# Reading a nanobody interface on a GIY-YIG domain-containing protein

The starting design is a nanobody that lays all three of its CDR loops, plus a few framework residues, against one face of the target, a GIY-YIG domain-containing protein. The centre of that face is a β-strand, flanked by a neighbouring strand, two helical stretches and the chain's C-terminal end. Nothing here has been measured at the bench: the structures and the effects of every change are computed by a predictive model.

Target sequence: MPFFCYIVECSDGTFYTGWTTDPPRREKQHNAGKGARYTSTRRPVKLVYLEEQPDKISALKRELAIKALKREQKKKLIGK

Starting nanobody sequence: QVQLVESGGGLVQAGGSLRLSCGASGTTFGIITMGWYRQASGKQRELVASITNQGYASYADSVKGRFTISRDNAKNTVYLQMNSLKPEDTAVYYCKAYLLLDGILNEYWGQGTQVTVSS

Folding the sequences together gives this model.
């Protein structure tokens, strides 16, 4: 079972970071308003970044690390 | 369609080194990550290392400090440098790529290359 850290770009241009085992399903959940409070008011959102992690613990740690990045650092990670 | 071809496997003594290569061909635009999985006999396939197209690498704890993944985007090729090999690294190593296109995530696998580490 794969573990991913991801970034979605929201309709207001801001970024939201999460982890999932199924990035397309998670994107659909966000766009259905069933993902997170932050993204529900900023729909549509679009996946702009994925990285694979070896296990859930690694994904959780990496999610926190990505969330701590400033916007310009997130842009570099995405390749913007 | 993406085809992945691995090379570089073989038999090596413990403490030795091998370098695996995986070339991607076909419709490679949209590949977002590439990486290496391994499967030892009787075990489930596990992620060894992955790398994004921007070069961010992640590793399983069991290989950190010994294995290095790298990517040549011009050649659509990833490499796995495996140093300080141990018998427990014995497995079939598979290259894998994720392609994200139009909101659909597709995964592609190579056929695998055997790495055998003798004690």
């Amino acid at each position: 079972m794969p573990f991913f850290c991801y970034i979605v770009e929201c309709s207001d241009g801001t970024f939201y970071t999460g982890w999932t085992t199924d990035p397309p399903r998670r994107e659909k959940q966000h766009n259905a308003g069933k993902g997170a409070r932050y993204t529900s008011t900023r729909r549509p959102v679009k996946l702009v970044y994925l990285e694979e992690q070896p296990d859930k613990i690694s994904a959780l740690k990496r999610e926190l690390a990505i969330k701590a990045l400033k916007r310009e650092q997130k842009k570099k990670l995405i390749g913007k | 369609q993406v085809q992945l071809v691995e090379s570089g496997g073989g038999l090596v003594q413990a403490g030795g080194s091998l370098r695996l290569s995986c070339g991607a061909s076909g419709t490679t635009f949209g590949i977002i990550t590439m990486g290496w999985y391994r499967q030892a006999s009787g075990k489930q396939r596990e992620l060894v290392a992955s790398i994004t197209n921007q070069g961010y690498a992640s590793y399983a704890d069991s290989v950190k400090g010994r294995f290095t993944i790298s990517r040549d985007n011009a050649k659509n090729t990833v490499y796995l440098q495996m140093n300080s090999l141990k018998p427990e690294d014995t497995a079939v190593y598979y290259c894998k790529a994720y392609l994200l296109l139009d909101g659909i995530l597709n995964e592609y696998w190579g056929q695998g290359t055997q790495v055998t580490v003798s004690s």

Residues are numbered sequentially along each chain, so the nanobody numbers do not follow an antibody scheme.

In the starting model, CDR1 places I32 on the target's L50. CDR2 runs along the target strand: S50 hydrogen-bonds to the backbone of E52, T52 lies on Y49 and E51, and S58 hydrogen-bonds to Q53. Y56 covers E51 and R62 and hydrogen-bonds to R62, while Q54 reaches G79 near the C-terminus. In CDR3, K96 forms a salt bridge with E52, Y98 rests on F4, and L105 touches P23 and P24. From the framework, Y37 hydrogen-bonds to E52, and the binder's L47 sits against E52, Q53 and P54.

Each variant below is built on the template, meaning the best design so far. A variant predicted to be better becomes the new template; otherwise the template stays as it is.

## CDR2 along the strand, with the CDR3 loop alongside

What happens if Y56F in CDR2 is combined with L100V and L105I in CDR3? The variant is predicted to be strongly deleterious, and the template stands. The template's Y56 hydrogen-bonds to the target's R62. Phenylalanine keeps the ring but has no hydroxyl, so losing that bond may contribute. The model does not settle on a reliable pose, however, and the three changes cannot be separated.

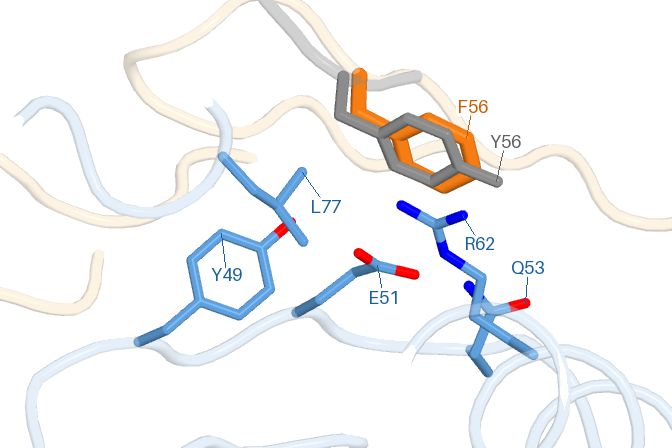
Close-up of Y56F near the target's Y49, E51, Q53, R62 and L77, with the old side chain in gray, the new one in orange and target residues in blue. In every panel, a dashed line is a polar contact in that particular model; some don't hold up in repeat predictions, and the text doesn't count them.

How does the template respond to Q54G and S58I, both in CDR2? This pair makes a far poorer predicted binder, so neither change is kept. S58 had hydrogen-bonded to the target's Q53, which an isoleucine side chain cannot do; that is a plausible part of the problem. Q54 had touched G79, and glycine removes its side chain. With the binding pose left uncertain, the blame cannot be divided.

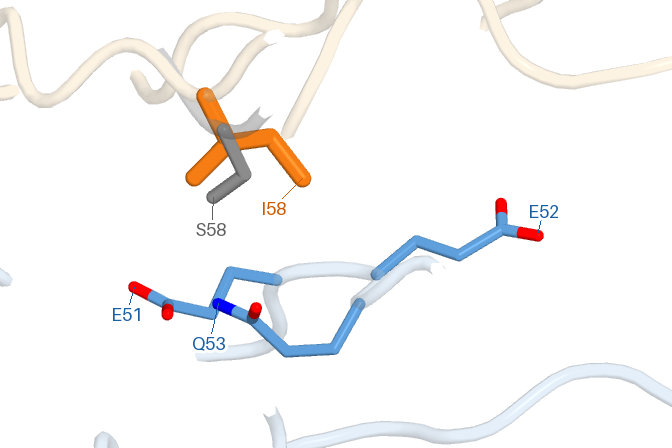
Close-up of S58I beside the target's E51, E52 and Q53.

Could I32V in CDR1, with Y56L and S58D in CDR2, suit the same surface? The variant is predicted to bind much more weakly, and the template is unchanged. The nanobody also settles in a different pose: V32 now meets L77, L56 lies on the target's L47 and Y49, and D58 only grazes K80. The bonds from Y56 to R62 and from S58 to Q53 are both gone, which probably matters, although no single change can be held responsible.

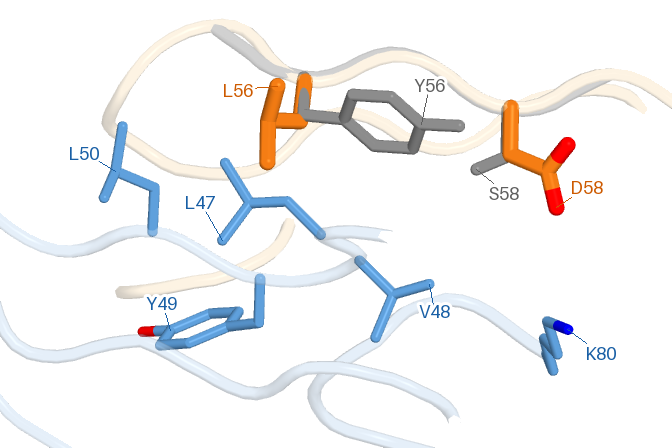
Close-up of Y56L and S58D with the old binder laid onto the new pose, showing the target's L47, V48, Y49, L50 and K80.

What does Q54V do on its own? It is predicted to be strongly deleterious, and Q54 stays in the template. Here the effect belongs to one residue, yet Q54's only listed contact was with G79, too little to explain so large a drop. Valine's lack of a polar group may count against it near the exposed chain end, but without a dependable pose the cause remains open.

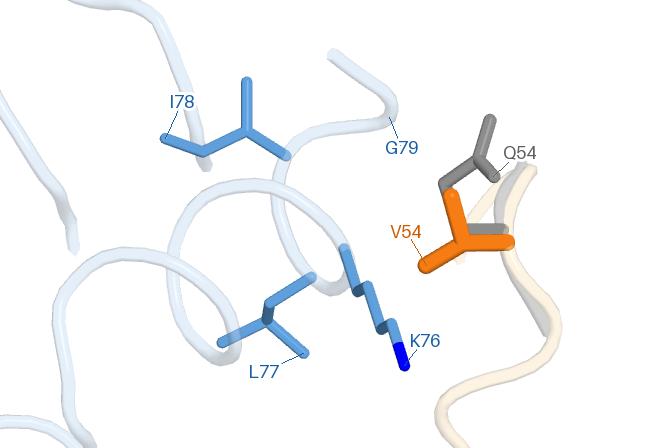
Close-up of Q54V, with the variant laid onto the earlier design's pose, near the target's K76, L77, I78 and G79.

Next come T52S and Q54T in CDR2 with Y98L in CDR3: better or worse? Much worse, by prediction, and the template is retained. The contacts alone would not suggest it. S52 hydrogen-bonds to Y49, T54 hydrogen-bonds to the backbone of L77, and L100 gains contact with the target's L47. L98 still touches F4, but it has no aromatic ring, and that loss may outweigh the gains. The grouping leaves this unproven.

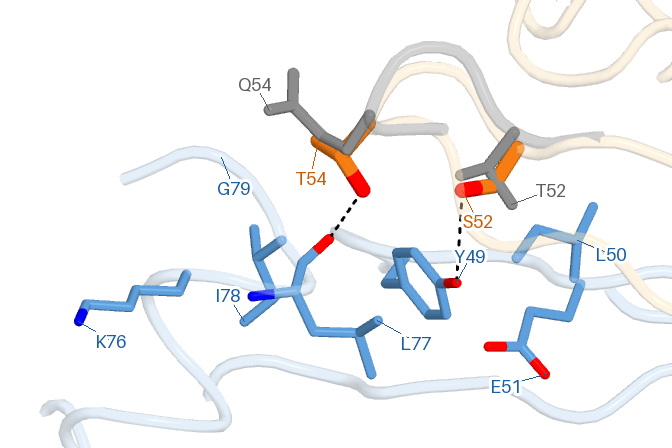
Close-up of Q54T and T52S around the target's Y49, L50, E51, K76, L77, I78 and G79.

Does Y56F fare differently when its partners are L100I and L105E? No: this variant too is a far poorer predicted binder, and the template holds. Once more the hydroxyl that bonded to R62 is missing, a reasonable suspect because both variants carrying Y56F fail. Yet L105E also puts a negative charge where leucine had met P23 and P24, and the pose is too uncertain to judge either effect.

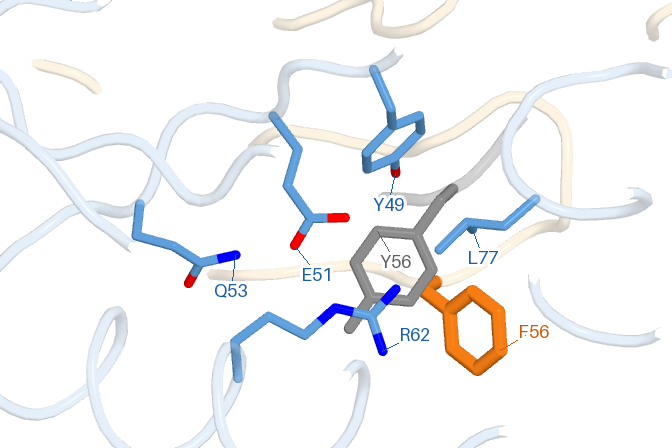
Close-up of Y56F with the target's Y49, E51, Q53, R62 and L77.

## CDR1 and Y98 around the target's L50 and F4

What if CDR1 takes I32L and T33V while CDR2 takes T52S? The variant is predicted to be beneficial, and all three changes enter the template. L32 keeps the contact with L50, and S52 stays on Y49 while leaving E51. The clearest difference is at position 33, where threonine had only brushed L50 and E51 and valine now rests firmly on both. A greasier side chain beside L50 may help, though the gain belongs to the set.

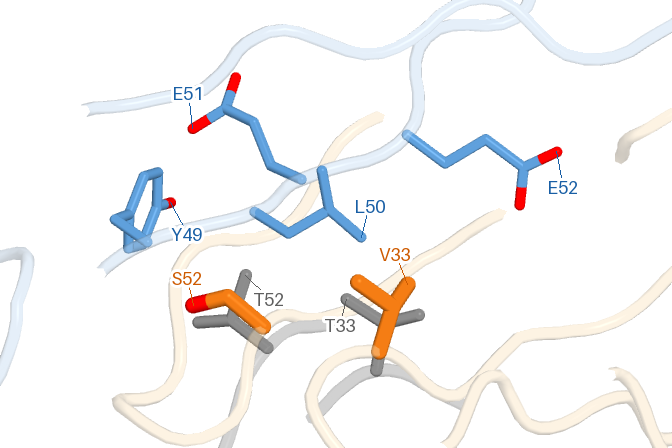
Close-up of T52S and T33V near the target's Y49, L50, E51 and E52.

Should the leucine now at position 32 be cut down with L32A? The smaller residue is predicted to bind more tightly, so A32 joins the template. It still touches L50, while L105 lets go of that same residue. No new contact accounts for the improvement. Less crowding around L50 is one possible reason, but the contacts do not show it directly.

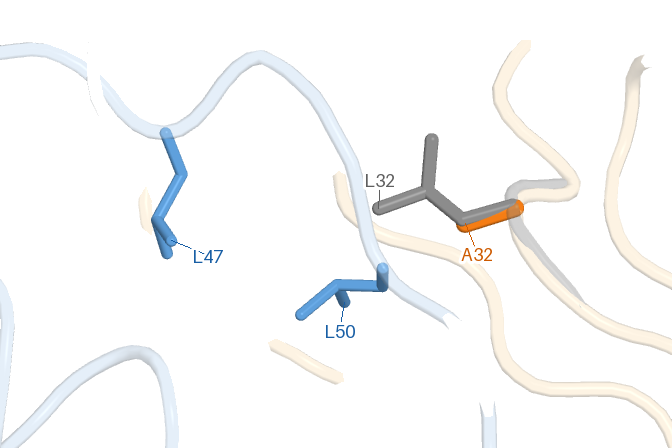
Close-up of L32A beside the target's L47 and L50.

What follows from A32L and V33T, which restore earlier residues, together with Y98L? The variant is predicted to be strongly deleterious; the template keeps A32, V33 and Y98. L32 has no steady contact with the target, T33 only skims L50, and L98 keeps F4 but loses E52. Weaker contact between CDR1 and L50 fits the result, as does the missing aromatic ring at 98, and the three changes remain entangled.

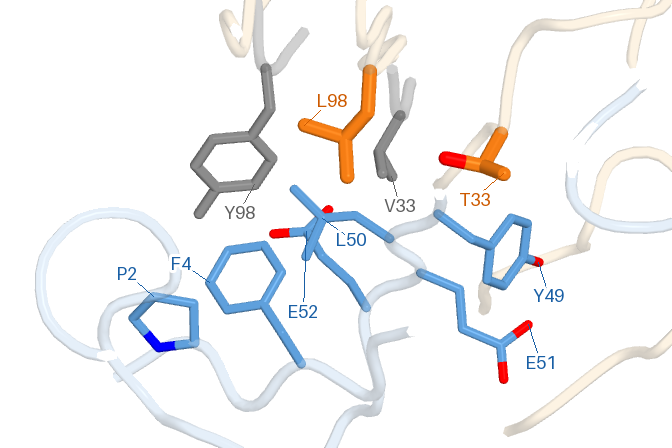
Close-up of Y98L and V33T near the target's P2, F4, Y49, L50, E51 and E52.

Can asparagine replace that tyrosine, as Y98N alone? The substitution is predicted to bind far more weakly, and Y98 remains in the template. N98 still touches F4 but not E52, and A32 loses its contact with L50. Asparagine is smaller, polar and not aromatic, so it probably makes a poorer partner for F4. Because this is a single change, the penalty can be assigned to position 98.

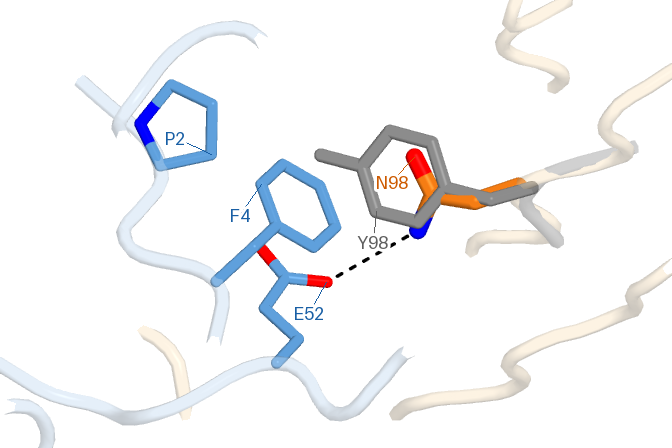
Close-up of Y98N beside the target's P2, F4 and E52.

## CDR2 from S52 to S58, and the end of CDR3

How does Y56R, a long and positively charged replacement, behave? It is a poorer predicted binder, and the template keeps its tyrosine. Y56 covers E51, R62 and L77 and hydrogen-bonds to R62. R56 still reaches R62 and L77, but now sets one positive charge close to another, a likely source of the loss. CDR1 also loosens, with A32 leaving L50 and V33 leaving E51.

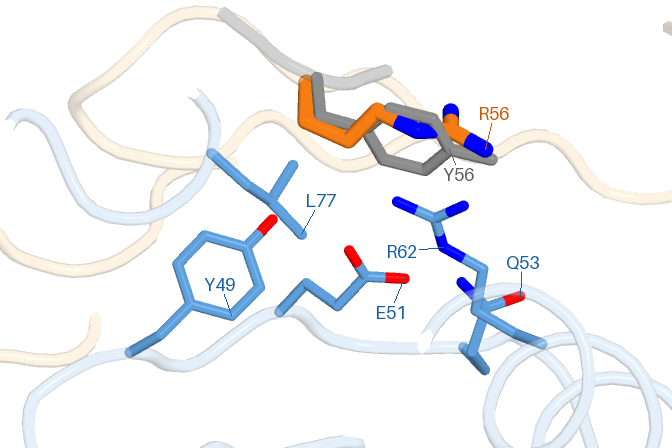
Close-up of Y56R with the target's Y49, E51, Q53, R62 and L77.

What if Q54T returns, this time with L105R in CDR3? The pair is predicted to be beneficial, and both changes pass into the template. The T54 side chain hydrogen-bonds to the backbone of L77 and also packs against that residue, whereas Q54 had only touched L77 and G79. This added bond may help. R105 gives up L105's contacts with F4, P23 and P24 without finding a steady one, while Y98 newly meets P23 and L50. The two changes were not tested apart.

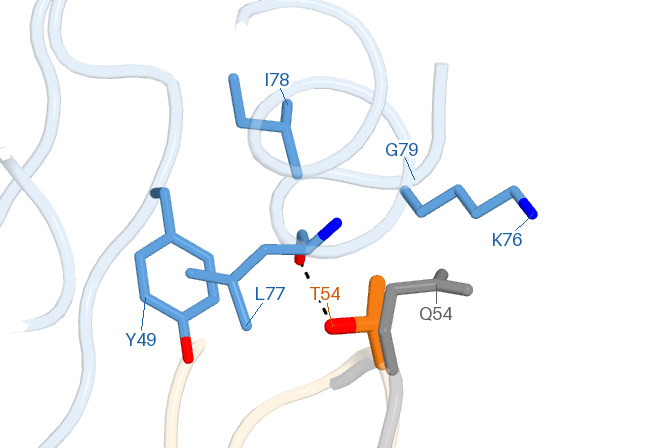
Close-up of Q54T near the target's Y49, K76, L77, I78 and G79.

Would S52A and N106I improve this template? Together they are predicted to be deleterious, so S52 and N106 stay. S52 hydrogen-bonds to Y49 and packs on it; A52 keeps the packing but has no hydroxyl with which to bond. That loss is a fair explanation, although N106I came along too, giving up a faint touch on P24.

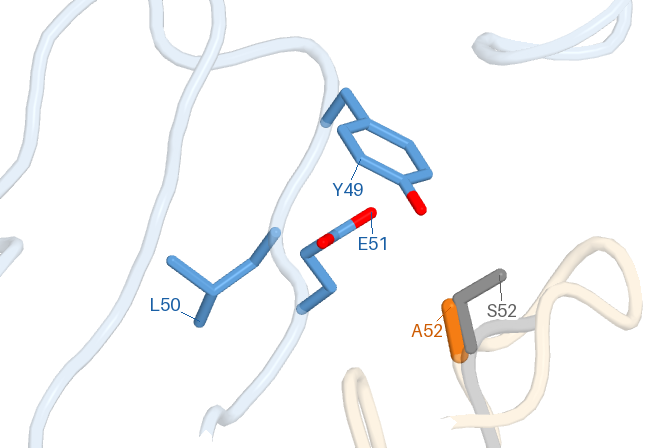
Close-up of S52A beside the target's Y49, L50 and E51.

Can S58D succeed as a lone change? The model says no, by a wide margin: it is predicted to be strongly deleterious, and S58 is kept. Curiously, D58 preserves the hydrogen bond to Q53, so that bond is not the difference. A new negative charge in a region containing E51 and E52 is probably unwelcome. Elsewhere, A32 loses L50 and Y37 no longer packs on E52.

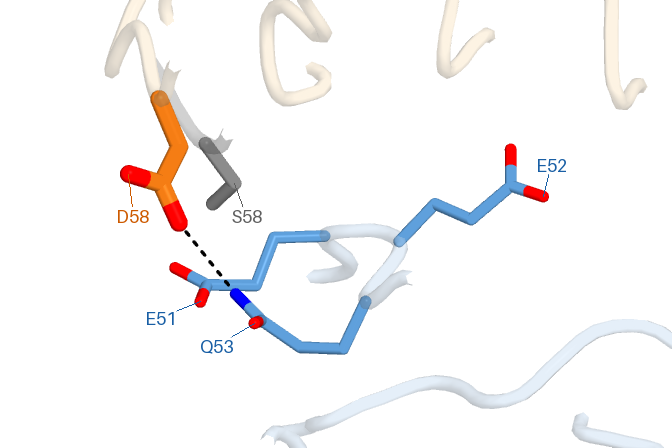
Close-up of S58D with the target's E51, E52 and Q53.

What remains if Y56G strips a side chain from CDR2 while N106G does the same in CDR3? A far poorer predicted binder remains, and the template is untouched. G56 has no steady contact, so the cover over E51, R62 and L77 disappears along with the bond to R62. New bonds from S58 to the backbone of E52 and from R105 to E27 evidently do not compensate. Losing the large tyrosine is the likelier cause, but N106G is not excluded.

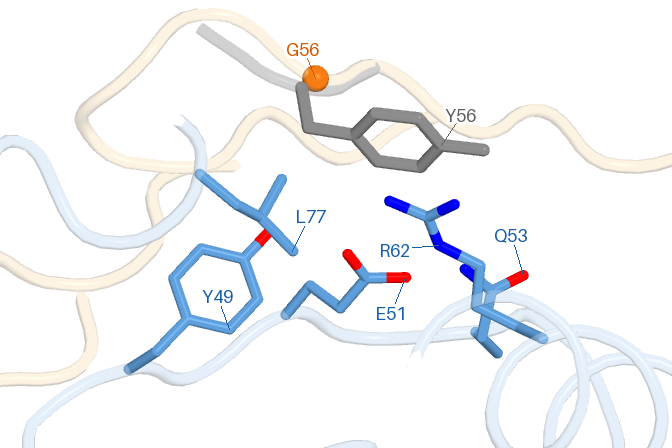
Close-up of Y56G near the target's Y49, E51, Q53, R62 and L77.

## CDR1 and CDR3 over L50, with CDR2 at L77

Is V33H a useful way to add a polar contact? It is predicted to bind much more weakly, and V33 stays in the template. H33 does gain a hydrogen bond to the backbone of E52, but it leaves L50, and A32 leaves L50 as well. Exchanging a greasy contact for a polar one seems a bad bargain here, and this variant isolates the effect to position 33.

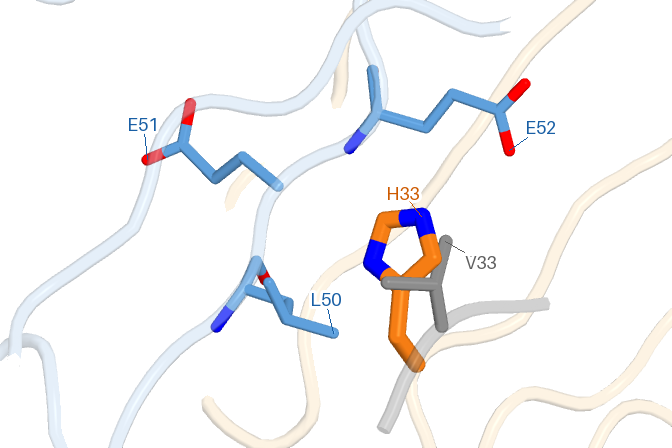
Close-up of V33H beside the target's L50, E51 and E52.

How do A32L, T54S and Y98H perform together? They are predicted to be strongly deleterious, leaving the template as it was. L32 holds L50, and S54 repeats T54's contacts with L77, including the backbone bond. The visible loss is at position 98, where histidine keeps L50 but drops F4 and P23. A smaller, more polar ring may suit that greasy pocket less well, though the other two changes could contribute.

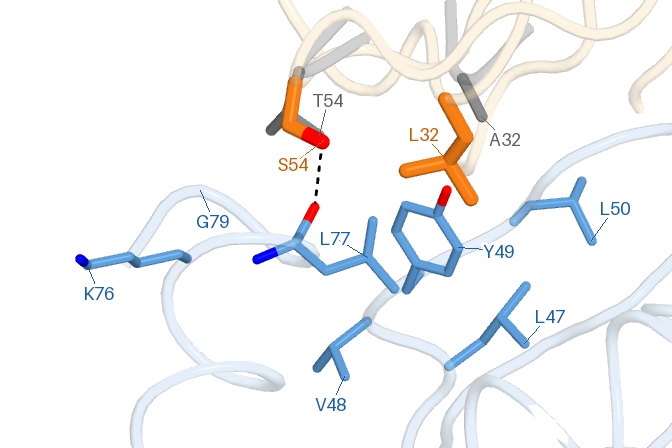
Close-up of T54S and A32L around the target's L47, V48, Y49, L50, K76, L77 and G79.

## The whole interface

The best design is therefore the template formed by Q54T and L105R. Relative to the start it carries I32A, T33V, T52S, Q54T and L105R, and it is predicted to be a far better binder, with a confidently modelled interface.

Best nanobody sequence: QVQLVESGGGLVQAGGSLRLSCGASGTTFGIAVMGWYRQASGKQRELVASISNTGYASYADSVKGRFTISRDNAKNTVYLQMNSLKPEDTAVYYCKAYLLLDGIRNEYWGQGTQVTVSS

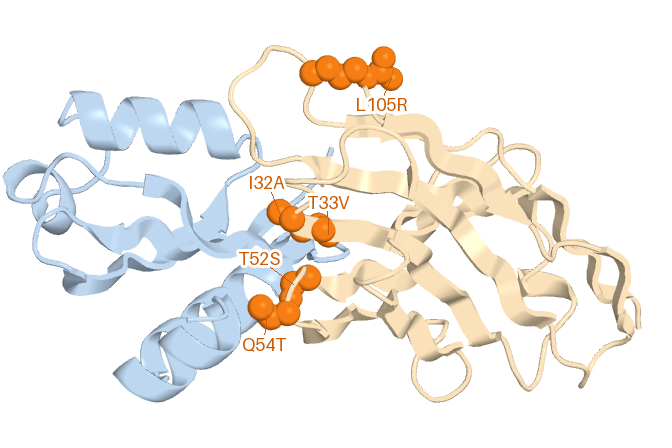
The whole final complex, with the target in pale blue, the binder in pale orange and the side chains that differ from the start shown as orange spheres.

## What this target wants from a binder

The predictions favor a compact, greasy CDR1 over the target's L50: alanine at 32, supported by a single change, and valine at 33, where histidine alone fails. At 98 they favor tyrosine, whose aromatic ring meets F4, P23 and L50; asparagine alone is costly, and leucine and histidine appear only in failing combinations.

In CDR2, Y56 looks hard to replace. It covers E51, R62 and L77 and bonds to R62, and every substitute tried fares worse. Position 58 favors a small, neutral, hydrogen-bonding serine. Serine at 52 and threonine at 54 offer bonds to Y49 and to the backbone of L77, but both also occur in a failing combination, so their separate value is less certain.

K96, Y37, S50 and the binder's L47 were never varied; their contacts around E52 are sensible ones to preserve. Positions 100, 105 and 106 changed only in company, so their preferences are unresolved.

Above all, the predictions advise against adding negative charge at 58, near E51 and E52, or positive charge at 56, beside R62. They also warn that gaining a hydrogen bond need not repay the loss of contact with L50.